A binder for this site on an HTH arsR-type domain-containing protein from Actinomycetes must satisfy two kinds of chemistry at once. The mostly helical surface offers aromatic rings, a methionine and several small nonpolar residues, but among them lie charged and polar groups that need new partners if they are to give up their water.

The target sequence is: MAEPRDDLIRDPRELRALAHPFRWKLIDLLSSEGQRTATQCAQALGESVAGCSYHLNMLAKYGFVEEVPDVKGRQKPWRMLRHHQSWSTEDMDDETVLAAEAASDALIEQEFAALRERLRRKSLEPLEWQTATGIRGHLEFLTAAEAEEVQAAMFAVLEKFADRHHDPAARPEGARPVRIFQATTVAPRRD

The starting design, a minibinder of 64 residues, is: SIKGLNLSPKDLKELISRYQEMVETGDSEEAIYKMFSDFISEKKPEVSEEEIKEYYKEFVKENQ

Predicted complex (target, then binder):
């Protein structure tokens, strides 16, 4: 099995392409709803068609999305090409660290905006979804190795469902797009 | 000067950001001009194509 570290984004140009919160809205839309034309993206996200096209083309330059060949339409839909975007700052030069921080800032901005909206609407969902979702904060006293163990366990559980991104037929009845965001940080030492 | 277009500060910042990004990625001048023209046409539909060309020349000069 490929270690998540093997799929890490290391090119600062790719990371800078992800340093735009609106591009994360596009990624979320295409990931959860499948392929869409730029016009459909504009309608869904409240942005101009030209603006959506610009951002989609920038994402495409770095292989995050692609146009789908269209044998019958004037406007080709776009789809996700790279379904996972992950990066780290270890073993990277200063330029790449700065780009990774900017990409992280953009991701966090979009993620928390979406989280806030979904939490406000939670009571509108069926009870089974209200029970299965929510927000949890934990403070634990762990070694670095134990913190890595926690992260690895989550990845292993999610890997069991990896086939479902590309194959709707692999999705059981009642499956819905579920956003899982995890951040693990350590408190700085105080002297 | 591009100030004659009366773009909002938000729109001007966005236009400059796109220009800088396309320069960094090595996009052709044709692609950059198309981006500029589409942006101006959307924000200022009253501006003619000939005026857009002149504003583009000033914009490039100011942001090189």
């Amino acid at each position: 099995m490929a270690e998540p570290r093997d799929d890490l984004i290391r090119d600062p140009r790719e990371l800078r392409a992800l340093a735009h919160p609106f591009r994360w809205k596009l990624i979320d839309l295409l990931s959860s709803e499948g392929q869409r034309t730029a016009t459909q993206c504009a309608q869904a996200l409240g942005e101009s068609v030209a603006g959506c096209s610009y951002h989609l083309n920038m994402l495409a330059k770095y292989g995050f999305v692609e146009e789908v060949p269209d044998v019958k339409g004037r406007q080709k839909p776009w789809r996700m090409l790279r379904h996972h975007q992950s990066w780290s700052t270890e073993d990277m030069d200063d330029e790449t660290v700065l780009a990774a921080e900017a990409a992280s800032d953009a991701l966090i901005e979009q993620e928390f905006a979406a989280l806030r909206e979904r939490l406000r609407r939670k009571s509108l969902e069926p009870l089974e979804w209200q029970t299965a979702t929510g927000i949890r904060g934990h403070l634990e006293f762990l070694t670095a190795a134990e913190a890595e163990e926690v992260q690895a366990a989550m990845f292993a559980v999610l890997e069991k469902f990896a086939d479902r991104h590309h194959d709707p037929a692999a999705r059981p009845e009642g499956a819905r797009p579920v956003r899982i965001f995890q951040a693990t940080t350590v408190a700085p030492r105080r002297d | 000067s591009i100030k004659g277009l009366n773009l909002s500060p938000k729109d001007l910042k966005e236009l400059i950001s796109r220009y800088q990004e396309m320069v960094e990625t090595g996009d052709s001048e044709e692609a950059i001009y198309k981006m500029f023209s589409d942006f101006i046409s959307e924000k200022k539909p009253e501006v003619s194509e000939e005026e857009i060309k002149e504003y583009y020349k000033e914009f490039v000069k100011e942001n090189q």

All structures and binding effects described here are predictions, and none has been measured.

In the starting model, R18, E21 and M22 of the binder's first helix and M35 of its second gather around target Y54. Binder E21, E24 and D27 form salt bridges with target R23, R16 and K61, respectively. Binder T25 also rests against that lysine, and binder E42 hydrogen-bonds to target S48. This design serves as the current lead, and edits are carried forward only when they improve on the lead.

The first design makes the edit S41K in the second helix, where the serine has no lasting contact with the target. Predicted binding is essentially unchanged. The lysine finds no partner either, so its extra length and charge appear to matter little.

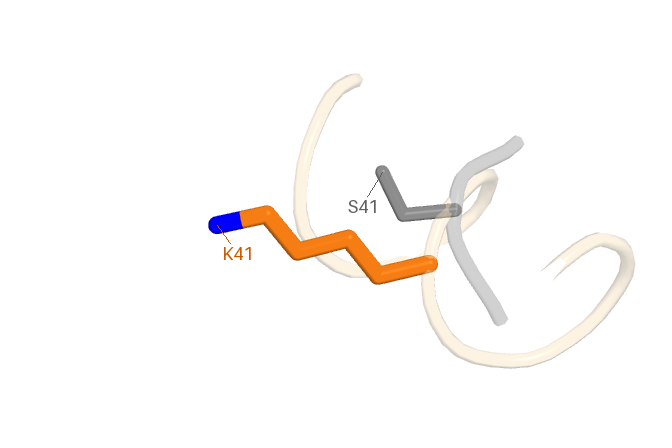
The S41K edit, with the old side chain in gray and the new in orange; target residues, blue in these close-ups, are too distant to be drawn here. Dashes in these pictures mark polar contacts in a single prediction; some don't hold up in repeat predictions, and the text doesn't count them.

The next design combines R18K with D27Q. In the current lead, the arginine lies against target Y54, and the aspartate, in a loop, pairs with target K61. This design is predicted to bind far worse. It cannot be placed on the target with confidence, so its contacts are unknown, and the comparison does not tell which edit is responsible.

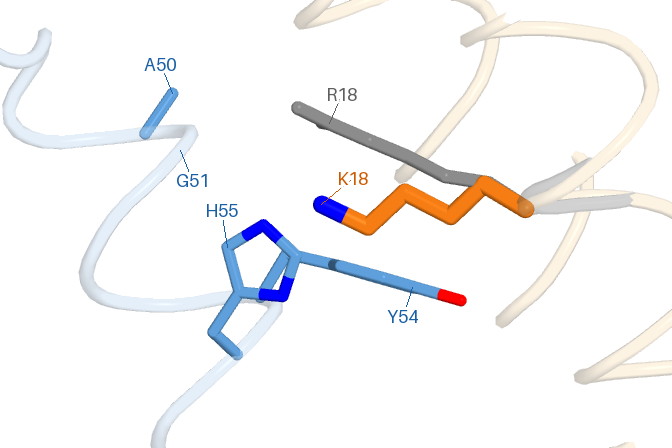
R18K, with the variant laid onto the earlier pose beside target A50, G51, Y54 and H55.

Y56F removes a hydroxyl from the binder's third helix, at a residue that makes no steady contact with the target. The design performs about as well as the current lead in silico. The phenylalanine also stays out of the interface, and although binder E42 gains a hydrogen bond to the backbone of target A50, no clear advantage follows.

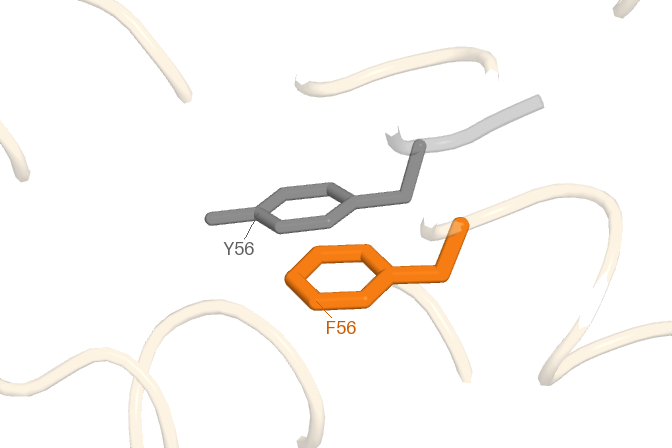
Y56F, with no target residue near enough to draw.

R18K is then made alone, keeping a positive charge where the arginine meets target Y54. Predicted binding is far weaker, and no reliable bound arrangement emerges. This edit is therefore enough to cause a large loss without D27Q. A plausible reason is shape: the flat guanidinium group of arginine can lie against an aromatic ring, whereas lysine has no comparable face.

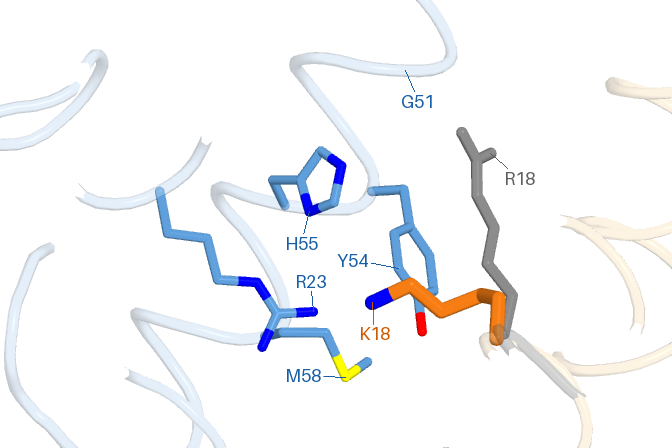
R18K alone, superimposed on the earlier pose with target R23, G51, Y54, H55 and M58.

E21Q turns an acid of the first helix into an amide. The glutamate pairs with target R23, hydrogen-bonds to target Y54 and touches target M58. The modelled interface deteriorates. Glutamine keeps all three partners and adds a hydrogen bond to the backbone of target R16, but its link to R23 is now a hydrogen bond without a charge pair. Elsewhere, binder E14 gains a hydrogen bond to target H20, and binder M35 loses contact with target Y54. The new bonds apparently cannot make up for the lost salt bridge and packing.

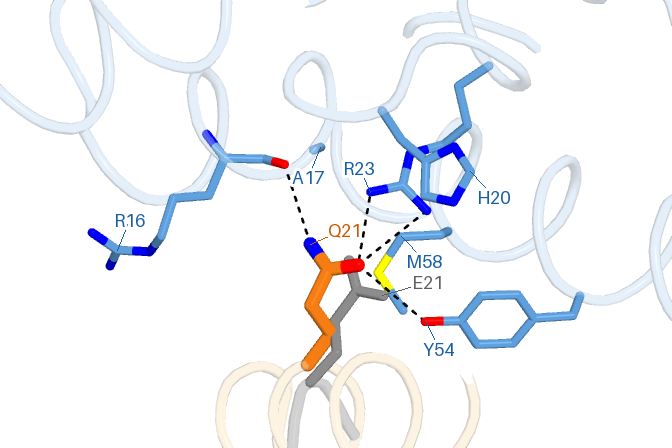
E21Q among target R16, A17, H20, R23, Y54 and M58.

E21R reverses the charge of the same glutamate, the partner of target R23. The design underperforms by a wide margin in silico, and its position on the target is uncertain. Repulsion between the two arginines is a likely cause, perhaps with added crowding. The order of preference, negative before neutral before positive, fits a position governed by charge.

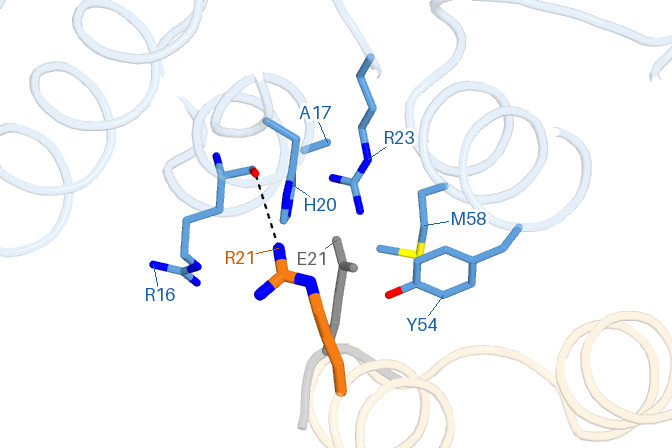
E21R, shown with target R16, A17, H20, R23, Y54 and M58.

R18F puts an uncharged ring in place of the arginine that leans on target Y54. The design is predicted to bind more tightly and becomes the current lead. The phenylalanine contacts both G51 and Y54 of the target, and its backbone hydrogen-bonds to Y54. Glycine has no side chain, so G51 probably leaves room for a flat ring to settle beside the tyrosine.

Other contacts shift as well. Binder F39 now meets target A50, and binder T25 exchanges its packing against target K61 for hydrogen bonds. The salt bridge from binder E24 to target R16 disappears, as does the hydrogen bond from binder E42 to target S48, suggesting that neither is essential.

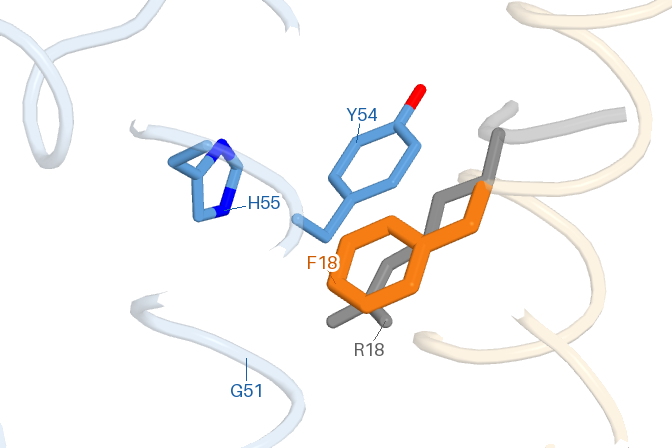
R18F beside target G51, Y54 and H55.

With F18 in place, the next design pairs K10E in the first helix with D38Y in the second. The lysine has no regular target partner, and the aspartate only grazes target A50. The modelled interface deteriorates sharply. The new tyrosine spreads over target V49, A50, S53 and Q75, and the first helix gains some packing too. However, binder E21 loses its salt bridge to target R23, and hydrogen bonds from binder F18 to target Y54 and from binder T25 to target K61 are lost. The added contact may come at the cost of polar alignment, though the effects of the two edits cannot be separated.

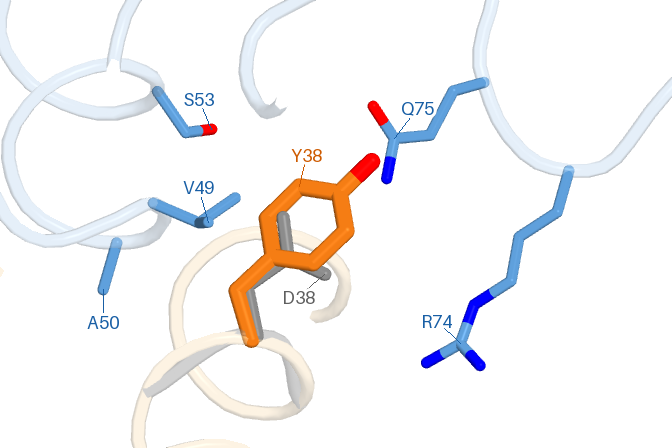
D38Y, with the earlier binder laid onto the new pose near target V49, A50, S53, R74 and Q75.

F39Y and K43L both alter the second helix, where the phenylalanine rests on target A50 and the lysine brushes target S48. Predicted affinity stays about level, so neither edit is kept. The tyrosine retains the A50 contact, while the leucine makes no steady contact. Binder E42 gains packing against target A50 but loses its packing on S48 and its bond to the V49 backbone, and the backbone of binder T25 lets go of target K61. These rearrangements seem to have little net effect.

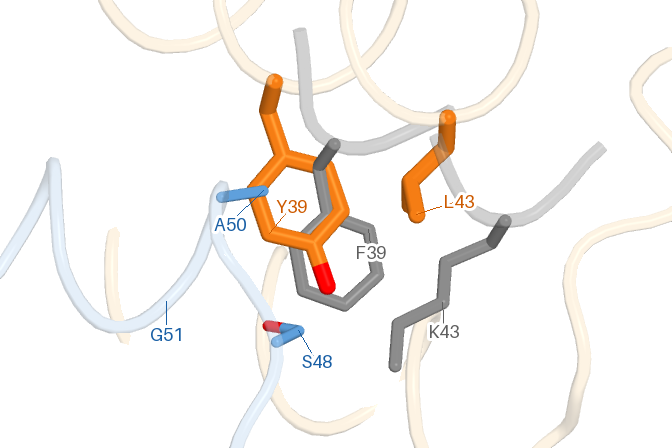
F39Y and K43L with target S48, A50 and G51.

Another design introduces I32K and S41K, at two second-helix positions that do not steadily touch the target. It outperforms the current lead in silico, and both edits are carried forward alongside R18F. Neither lysine acquires a lasting partner, so the contacts do not explain the gain. The neutral result for S41K alone hints at a role for I32K, but that comparison predates R18F, and the credit has to stay with the pair.

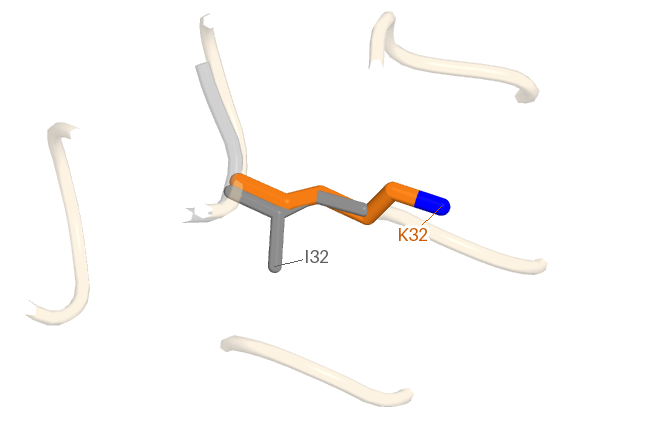
I32K, with no target residue within drawing distance.

E49K reverses a charge on the binder's third helix, at a glutamate with no persistent target contact. The modelled interface neither improves nor deteriorates appreciably, and the current lead stands. The lysine is just as unengaged, which suggests that extra positive charge is not helpful everywhere on the binder.

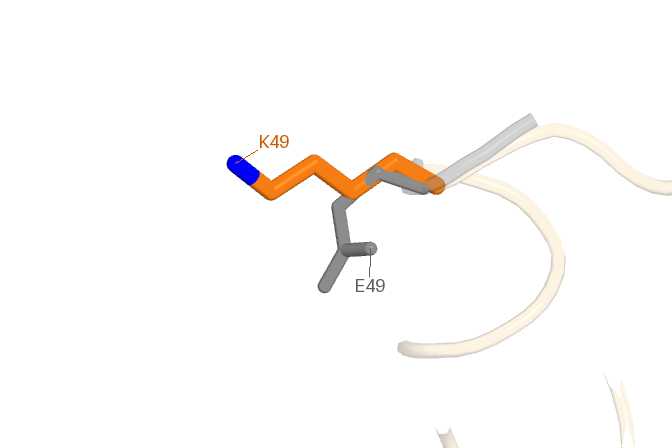
E49K, too far from the target for any of its residues to appear.

F18W and E42L change two interface residues together. The phenylalanine sits against target G51 and Y54, while the glutamate touches target S48 and V49 and hydrogen-bonds to the backbone of target V49 and A50. The design is predicted to bind much more weakly. Tryptophan keeps the contacts of the smaller ring and also reaches target A50. Leucine lies against target V49 and A50, but its side chain cannot accept hydrogen bonds. Leaving those backbone groups without a partner may be costly, or the larger ring may fit poorly, and this design cannot distinguish the two.

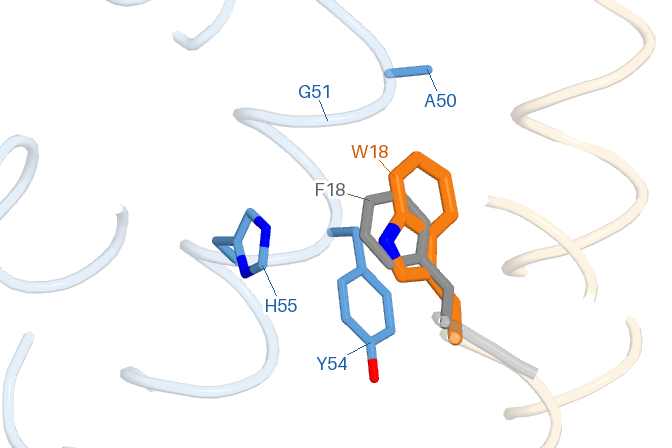
F18W next to target A50, G51, Y54 and H55.

M22Y exchanges a flexible first-helix side chain, in contact with target Y54, for an aromatic one. Binding is predicted to be far worse. The tyrosine touches both Y54 and M58 of the target, and binder E21 and D27 gain some packing. Yet target Y54 loses its hydrogen bond with the backbone of binder F18 and its contact with binder M35. The rigid ring probably disturbs a close fit that methionine can bend to accommodate.

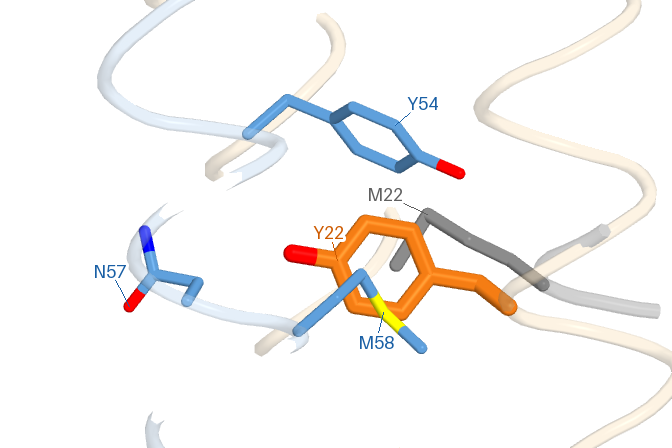
M22Y with target Y54, N57 and M58.

F18Y adds a hydroxyl to the binder ring that lies on target G51 and Y54. In silico, the design roughly matches the current lead and does not replace it. Tyrosine reproduces the contacts of phenylalanine, including the backbone hydrogen bond, so the ring seems to do the work while the hydroxyl is simply tolerated.

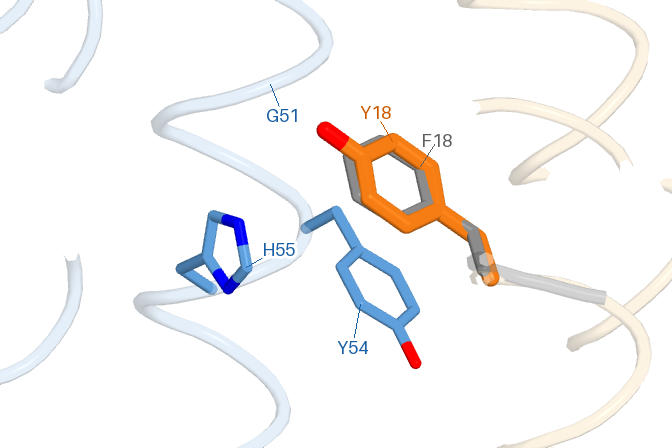
F18Y alongside target G51, Y54 and H55.

F18M comes together with K32E, replacing the ring at target G51 and Y54 and a lysine that has no steady partner. This design is predicted to bind worse. Methionine still reaches target Y54 but lacks the G51 contact and the backbone hydrogen bond. That fits a preference for a flat ring, although the charge reversal at binder position 32 may also contribute.

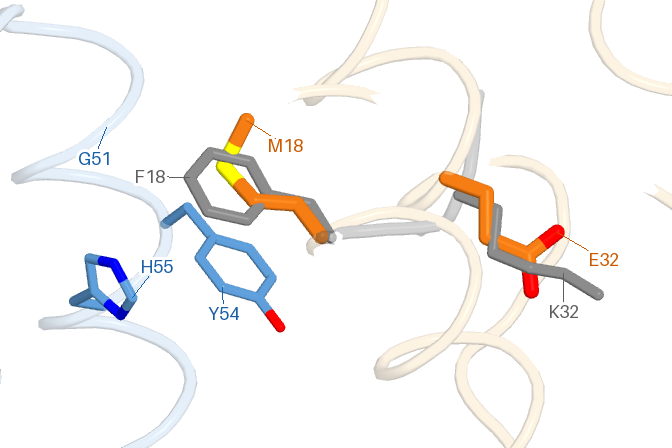
F18M and K32E, with target G51, Y54 and H55.

The best design overall carries R18F, I32K and S41K. It is predicted to bind far better than the starting design, and its interface is modelled with confidence.

Its sequence is: SIKGLNLSPKDLKELISFYQEMVETGDSEEAKYKMFSDFIKEKKPEVSEEEIKEYYKEFVKENQ

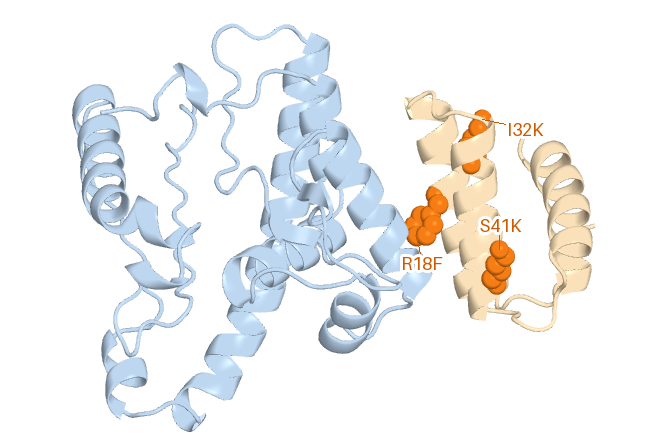
The whole final complex, with the target in pale blue, the binder in pale orange and the side chains that differ from the start as orange spheres.

The predictions favor a binder that fits closely around target Y54 and supports that fit with polar contacts. Binder position 18 does best with phenylalanine or tyrosine, spanning target G51 and Y54. Methionine suits binder position 22, with binder M35 also meeting the tyrosine, and position 21 prefers glutamate opposite target R23. In the best model, binder T25 and D27 hold target K61, binder F39 covers target A50, and binder E42 bonds to the target backbone at V49 and A50, although none of these four is tested alone. Lysines at binder positions 32 and 41 are favored as a pair, for reasons the contacts leave open.

The predictions disfavor lysine at binder position 18, a neutral amide or positive charge at 21, and tyrosine at 22. They also count against the pairs K10E with D38Y, F18W with E42L, and F18M with K32E. Several of these designs touch more of the target and are still predicted to bind more weakly, so added contact appears to be a poor trade for the salt bridge to target R23 or the hydrogen bonds already in place.